User: An exposed phenylalanine sits on a helix of TsaE, a tRNA threonylcarbamoyladenosine biosynthesis protein from Bacillota. How does this nanobody meet it?

Target: MIKIISNSEKETFDIGVQIGKTLKPNDIVACFGQLGSGKTVLTKGIASAFNINTVNSPTFTLLNEYKGSIDIYHFDAYRITQGDWFSCGFDEYLFNDGICIIEWAENIQDVLPDGAIKVTISECGTGDYNSRQIAIEGATL

Starting nanobody: QVQLQESGGGLVQAGGSLRLSCAASGSDVSKHIVTWYRQAPGKQREWVATMYPSGYTQYASSVEGRFTLSRDNAKNTVYLQMNSLKPEDTAVYYCNLKTRSGNYWGQGTQVTVSS

This is the structural model for those sequences.
Amino acid sequence: MIKIISNSEKETFDIGVQIGKTLKPNDIVACFGQLGSGKTVLTKGIASAFNINTVNSPTFTLLNEYKGSIDIYHFDAYRITQGDWFSCGFDEYLFNDGICIIEWAENIQDVLPDGAIKVTISECGTGDYNSRQIAIEGATL
Amino acid sequence: QVQLQESGGGLVQAGGSLRLSCAASGSDVSKHIVTWYRQAPGKQREWVATMYPSGYTQYASSVEGRFTLSRDNAKNTVYLQMNSLKPEDTAVYYCNLKTRSGNYWGQGTQVTVSS
Repeated sequence: MIKIISNSEKETFDIGVQIGKTLKPNDIVACFGQLGSGKTVLTKGIASAFNINTVNSPTFTLLNEYKGSIDIYHFDAYRITQGDWFSCGFDEYLFNDGICIIEWAENIQDVLPDGAIKVTISECGTGDYNSRQIAIEGATL
Repeated sequence: QVQLQESGGGLVQAGGSLRLSCAASGSDVSKHIVTWYRQAPGKQREWVATMYPSGYTQYASSVEGRFTLSRDNAKNTVYLQMNSLKPEDTAVYYCNLKTRSGNYWGQGTQVTVSS
């Protein structure tokens, strides 16, 4: 478990870049945290490590695919159940030579494969609205 | 080389039972995600059931309560017990093994449920 304090969107992005540099094909990044916590900023950082700078939230599409050094499959699980995950065919993207990044992974946490990198973004609780704790499980930076 | 062989399909009357087997070589089924899919003629492949290395299982709503996954580690085999079969269960059933190195598929086994 690695815990890092981020004091800005830039720092959150830079932490995403460091995570991205550790990733290999078939790695899975599961992001946890409340609305506005910085999950999409983190994802932009991760994707930039693969020369992908066009990341948009897949809230309405549920899945965006980005082509880069390695393909990235970017999911938003906010509106889906674990049953929807399977019925939409999203499980078929796992272990298919790309990297999966899953926002709102809370909604599918019981069906995440073992060895998924878990990233939790939370408020620090000090009244500083720009500060976040980023907890990373399953990767070393 | 990872290989999967499905067996146990056949013709059965509605209300009957079959047990499908997915025997693996070149990989340990107990350490990977094993999924059964099925495909009826002219239809898209449909998810049926998944077993995780922990033994956690999940089933499609259309089969829950009728189908049961199990595993025999000594035989390196995953089973799908299919009870109370319906004509709608008629399909080719495919076993899939998801590993860190990739996805592997068997050749499929035909299940036909007559009314």

Advisor: All structures and binding outcomes here are computed predictions, not measurements. Numbering runs sequentially along each chain. That residue is target Phe86, covered by binder Trp47, Thr50 and Gln58. Binder Tyr37 and Arg45 pair with target Asp91 and Glu92, CDR2 lies near Asp110 and Val111, and CDR3 meets the loop carrying Phe95. Each step starts from the baseline, the best design so far.

User: Binder Tyr52 lies against target Val111 and hydrogen-bonds to its backbone, while binder Asn103 bonds to the backbone of Leu94 and Phe95. What about swapping both to leucine?

Advisor: The modelled interface deteriorates sharply, leaving no reliable pose. Leucine's side chain cannot hydrogen-bond, which may matter, but neither swap can be blamed alone.

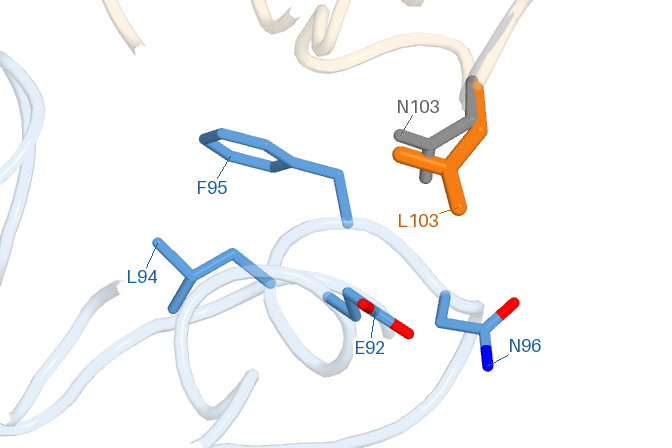
Asparagine 103 to leucine near target Leu94 and Phe95, with the old side chain gray, the new one orange and target residues blue. Here and below, any dashes link polar atoms that lie close in one sampled model; some don't hold up in repeat predictions, and the text doesn't count them.

User: And just tyrosine 52 to asparagine, replacing the ring beside Val111?

Advisor: The modelled interaction is about unchanged, so the baseline stays. The pose shifts, Asn52 bonds to the backbone of target Asp110, and binder Ile33 reaches Val111. These gains may offset contacts lost at Phe86, Asn26 and Leu94.

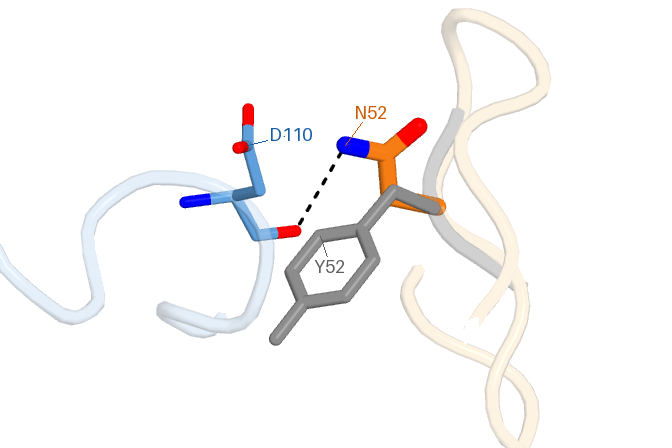
Tyrosine 52 to asparagine near target Asp110, with the old binder laid onto the new pose.

User: What about asparagine 103 to tyrosine, at those backbone bonds to Leu94 and Phe95?

Advisor: The modelled interaction gets weaker. Tyr103 keeps only the Leu94 bond, and the binder shifts, losing its Tyr37 and Arg45 links to Asp91 and Glu92. A rigid ring probably fits this loop poorly.

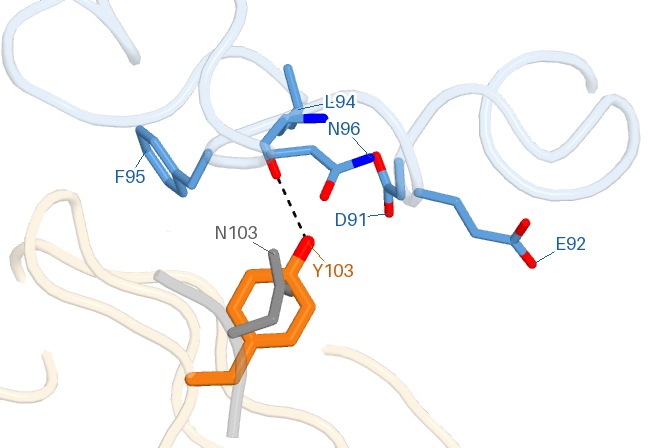
Asparagine 103 to tyrosine near target Glu92, Leu94 and Phe95.

User: Suppose asparagine 103 goes to arginine, together with threonine 99 to asparagine, where the threonine only grazes target Phe95?

Advisor: The modelled interface improves, and both swaps enter the baseline. Arg103 bonds to the backbone of Glu92, Leu94 and Phe95 and rests against Asn96, while Asn99 remains peripheral. Binder Lys31 and Pro53 now reach target Asp114, and Ser54 bonds to Asp110, although Tyr37, Arg45 and Tyr52 lose polar links. Arginine's reach and hydrogen-bond donors plausibly suit the backbone carbonyls, but the credit belongs to the pair.

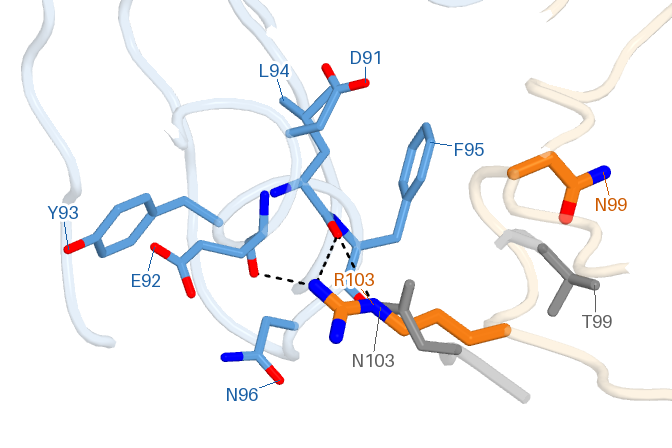
Asparagine 103 to arginine and threonine 99 to asparagine near target Glu92, Leu94, Phe95 and Asn96.

User: Binder Arg100 forms a salt bridge with target Asp27, touches Phe95 and bonds to Asn26 through its own backbone. How does arginine 100 to tyrosine fare?

Advisor: It weakens the modelled interaction. Tyr100 keeps the Asn26 bond and spreads across Ile28, Phe95 and the stretch from Pro113 to Ala116. However, the salt bridge goes, as do the Lys31 and Pro53 contacts with Asp114. Charge pairing seems worth more here than extra contact.

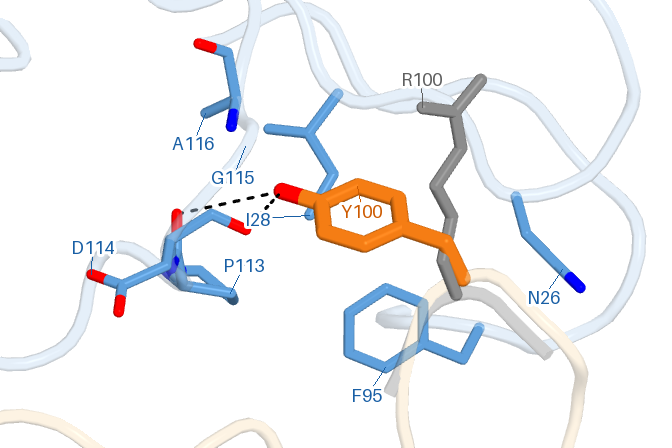
Arginine 100 to tyrosine near target Asn26, Ile28, Phe95 and Pro113 to Ala116.

User: Binder Ser54 touches target Asp110 and bonds to its backbone. What does serine 54 to threonine do?

Advisor: The modelled interface deteriorates. Thr54 keeps the hydrogen bond but loses the close packing. Its extra methyl may sit awkwardly, though the contacts explain little.

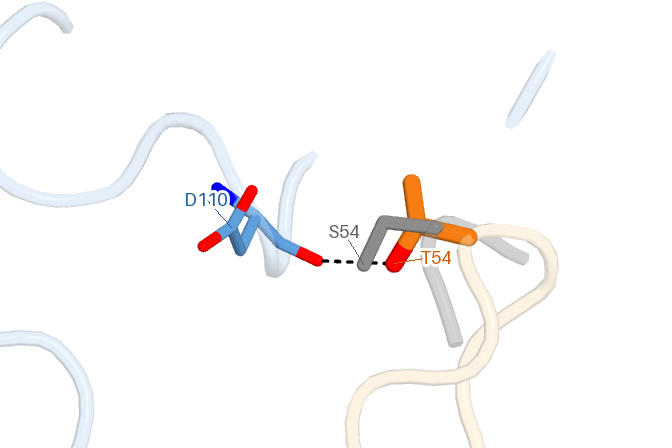
Serine 54 to threonine near target Asp110.

User: Binder Lys98 now just leans on target Phe95, and Arg103 holds the loop backbone. What about lysine 98 to alanine with arginine 103 to serine?

Advisor: The modelled interaction gets much weaker, and no dependable pose emerges. Serine is probably too short to reproduce arginine's bonds, but this step cannot separate the swaps.

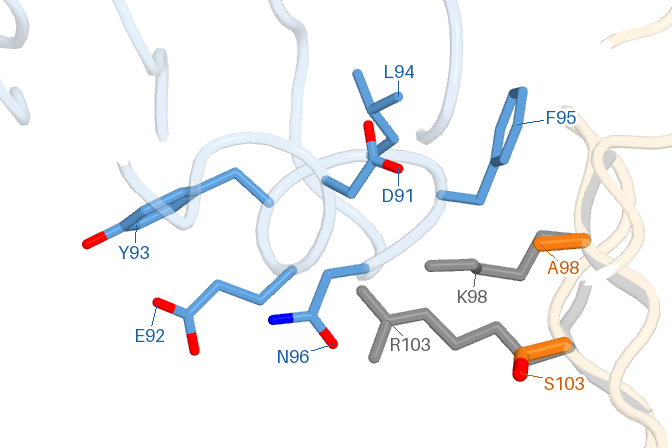
Lysine 98 to alanine and arginine 103 to serine, laid onto the earlier pose near target Asp91 to Asn96.

User: Binder Gly102 only brushes target Asn26. What happens with glycine 102 to glutamate?

Advisor: The modelled interface deteriorates. Glu102 finds no lasting partner, and the binder loses contacts at Asp114 and Asp110 while gaining others at Phe86 and Val111. The cause could be negative charge near an acidic surface, or lost glycine flexibility.

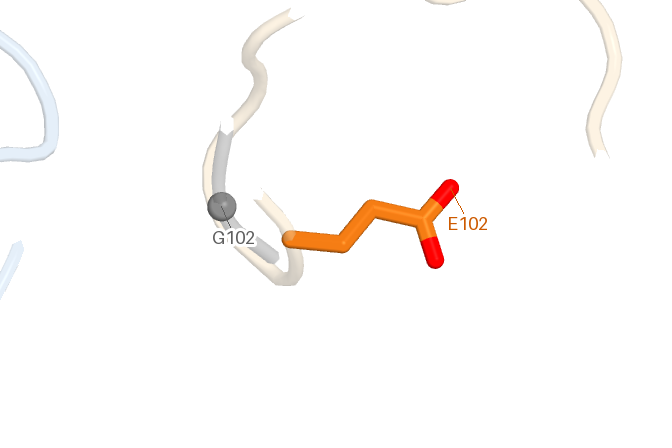
Glycine 102 to glutamate, with no target residue close enough to draw.

User: And lysine 31 to arginine in CDR1, where the lysine touches target Asp114 and forms a salt bridge with it?

Advisor: The modelled interaction holds roughly level, and the baseline keeps lysine. Arg31 makes the same contacts, so either positive side chain appears to serve.

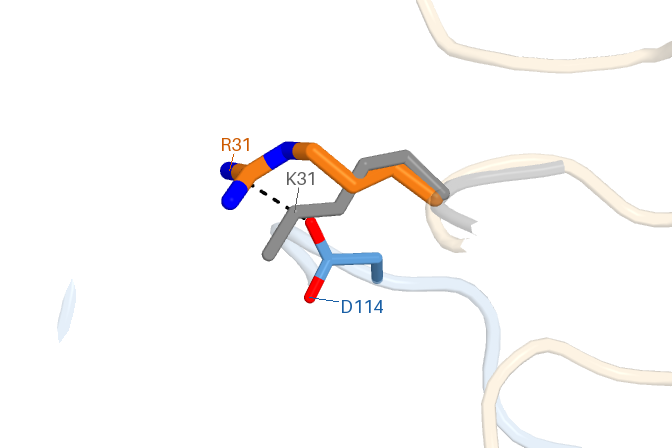
Lysine 31 to arginine near target Asp114.

User: What about glycine 102 to asparagine, an uncharged residue at that faint Asn26 contact?

Advisor: A weaker modelled interaction results. Asn102 has no stable target contact, and the same Asp114 and Asp110 contacts disappear, even though binder Arg45 regains Glu92. Charge alone is therefore unlikely to explain the glutamate result.

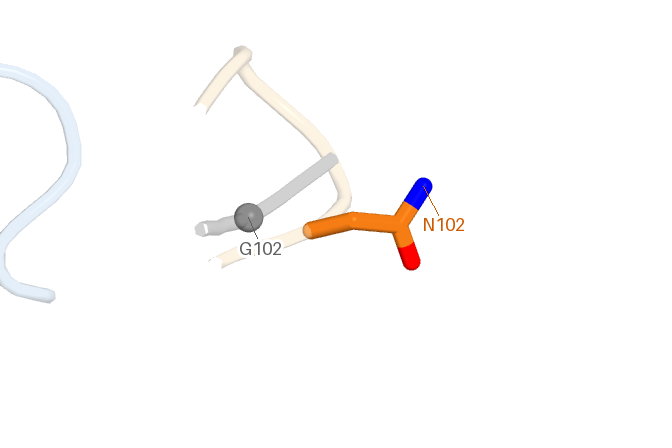
Glycine 102 to asparagine, with no target residue close enough to draw.

User: And glycine 102 to histidine, at the same spot near Asn26?

Advisor: Again the modelled interface deteriorates. His102 gains no steady partner, and contacts rearrange much as with glutamate. The shared pattern suggests that CDR3 needs a backbone shape that glycine adopts most easily.

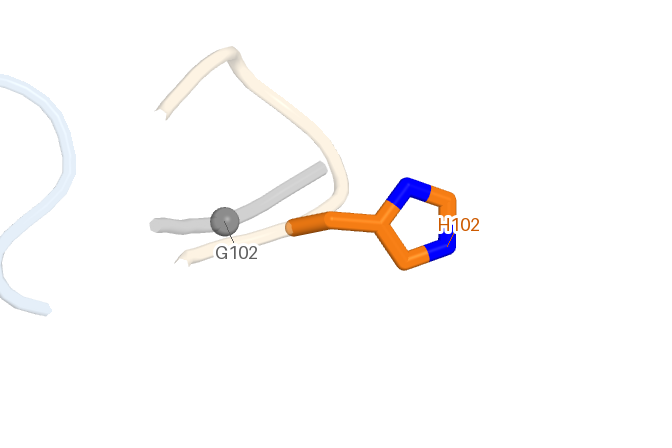
Glycine 102 to histidine, with no target residue close enough to draw.

User: Binder Pro53 rests against target Asp114. What comes of proline 53 to histidine?

Advisor: The modelled interaction gets weaker. His53 still touches Asp114, but binder Lys31 no longer packs there. The larger ring may crowd it out, or CDR2 may miss proline's rigidity.

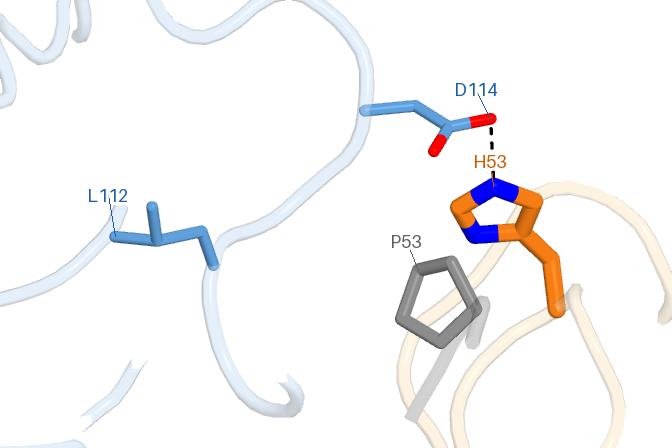
Proline 53 to histidine near target Leu112 and Asp114.

User: What about lysine 98 to alanine alone, shortening the side chain that leans on Phe95?

Advisor: The modelled interface improves, and Ala98 joins the baseline. It still touches Phe95, while binder Tyr37 regains its bond to Asp91 and Arg45 its salt bridge with Glu92. The Lys31, Pro53 and Ser54 contacts gained earlier drop away. A small residue probably lets the framework settle against the acidic helix. This also points to Ser103 as the likely problem in the earlier pair.

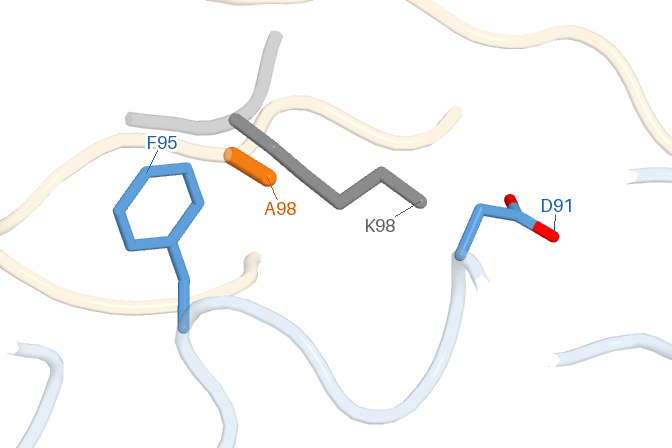
Lysine 98 to alanine near target Asp91 and Phe95.

User: Gly102 now skims both Asn26 and Phe95. How does glycine 102 to leucine do?

Advisor: The modelled interaction becomes far weaker, with no trustworthy pose. A hydrophobic side chain fails to help too, consistent with the loop needing glycine.

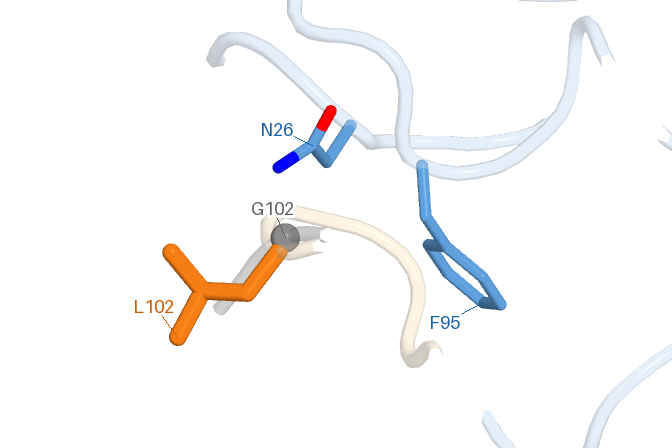
Glycine 102 to leucine, laid onto the earlier pose near target Asn26 and Phe95.

User: And alanine 98 to isoleucine, at its contact with Phe95?

Advisor: The modelled interface deteriorates. Ile98 reaches both Phe95 and Pro113, but the pose shifts: binder Ile33 leaves Pro113, Tyr37 leaves Glu92, and Tyr52 loses its Val111 bond. Added bulk here seems to displace its neighbours.

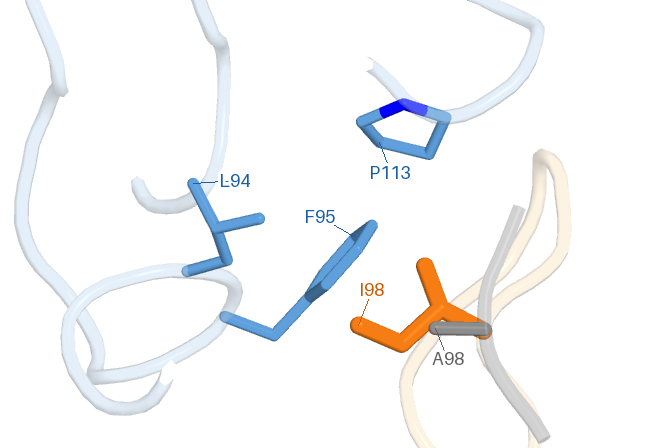
Alanine 98 to isoleucine near target Leu94, Phe95 and Pro113, with the old binder laid onto the new pose.

User: What about alanine 98 to tyrosine plus glycine 102 to leucine, where the alanine touches Phe95 and the glycine skims it and Asn26?

Advisor: The modelled interaction weakens greatly, and the binder cannot be placed with confidence. Leu102 does that by itself, so all this shows about Tyr98 is that it offers no rescue.

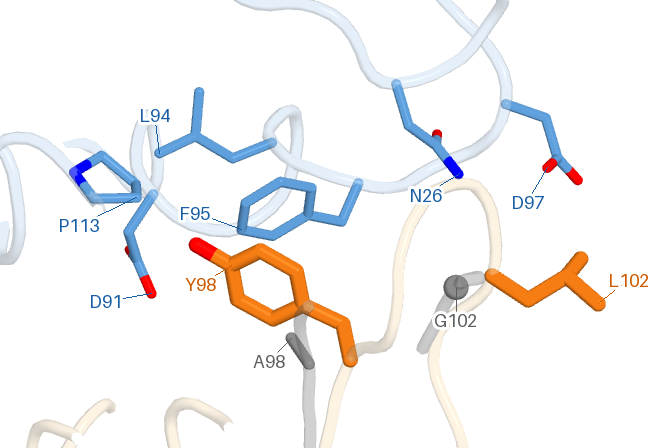
Alanine 98 to tyrosine and glycine 102 to leucine, laid onto the earlier pose near target Asn26, Phe95 and Pro113.

User: Binder Tyr56 makes only glancing contact with target Gln82, Asp110 and Val111. What does tyrosine 56 to tryptophan do?

Advisor: The modelled interaction gets stronger, and Trp56 is carried forward. It lies against both Phe86 and Asp110. The broader ring likely spans a gap that tyrosine leaves open, covering more of the exposed phenylalanine.

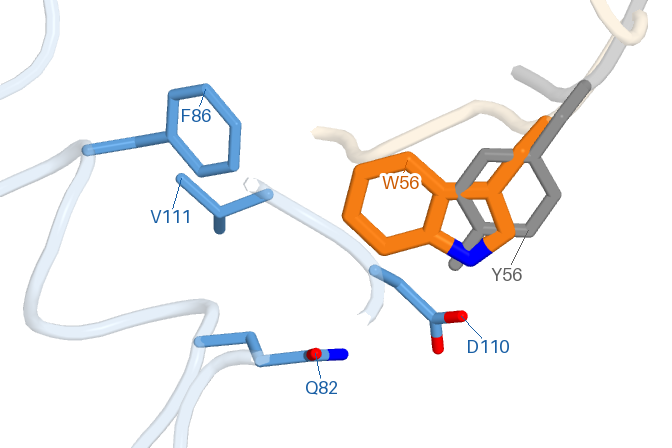
Tyrosine 56 to tryptophan near target Gln82, Phe86, Asp110 and Val111.

User: And tyrosine 52 to glutamate, where the tyrosine packs against Val111 and bonds to its backbone?

Advisor: The modelled interface deteriorates severely. Glu52 hardly reaches Val111, and binder Trp56 loses Phe86. Tyrosine and asparagine can both donate a hydrogen bond to a backbone carbonyl. Charged glutamate cannot, and nearby Asp110 may also repel it.

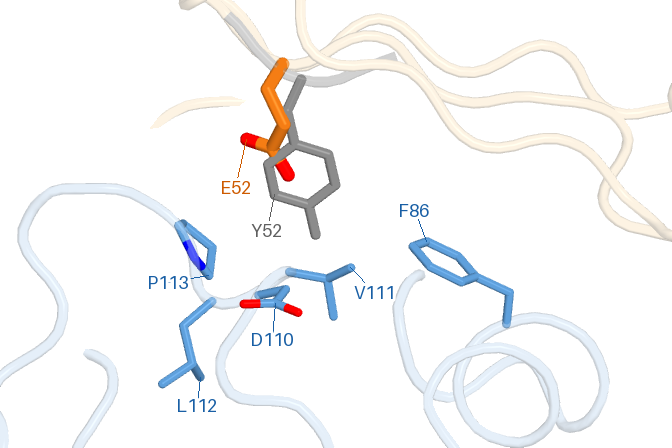
Tyrosine 52 to glutamate near target Phe86, Asp110 and Val111.

User: Which design comes out best overall?

Advisor: It combines tyrosine 56 to tryptophan, lysine 98 to alanine, threonine 99 to asparagine and asparagine 103 to arginine. Its modelled interface is confidently predicted and much improved over the start.

Final nanobody: QVQLQESGGGLVQAGGSLRLSCAASGSDVSKHIVTWYRQAPGKQREWVATMYPSGWTQYASSVEGRFTLSRDNAKNTVYLQMNSLKPEDTAVYYCNLANRSGRYWGQGTQVTVSS

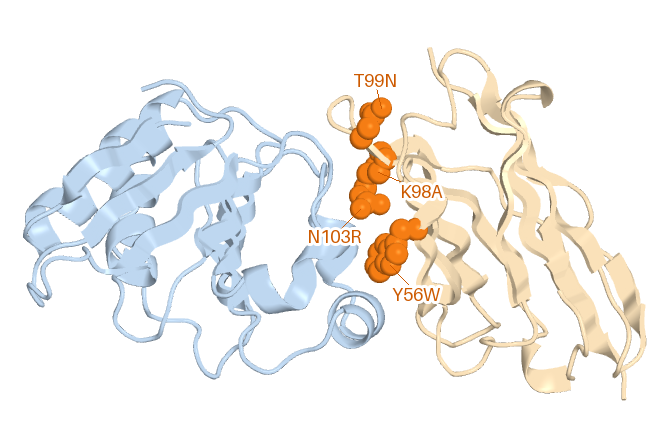
The whole final complex, with the target pale blue, the binder pale orange and side chains that differ from the start as orange spheres.

User: So what does this target want from a binder?

Advisor: The predictions favor broad cover for target Phe86, from binder Trp47, Thr50, Gln58 and a large aromatic at 56. Binder Tyr37 and Arg45 complement the acidic Asp91 and Glu92, and Ile33 rests on Pro113.

In CDR3, they favor a long hydrogen-bond donor such as arginine at 103 for the target backbone around Asp91 to Leu94, and a positive charge at 100 for Asp27. Position 98 does best small and 102 as glycine, while the contribution of Asn99 remains unresolved. In CDR2, position 52 suits a neutral donor, tyrosine or asparagine, near Asp110 and Val111.

They disfavor negative charge at 52, bulk at 98, tyrosine at 100 or 103, and every side chain tried at 102. Pro53 and Ser54 also do better than their larger replacements.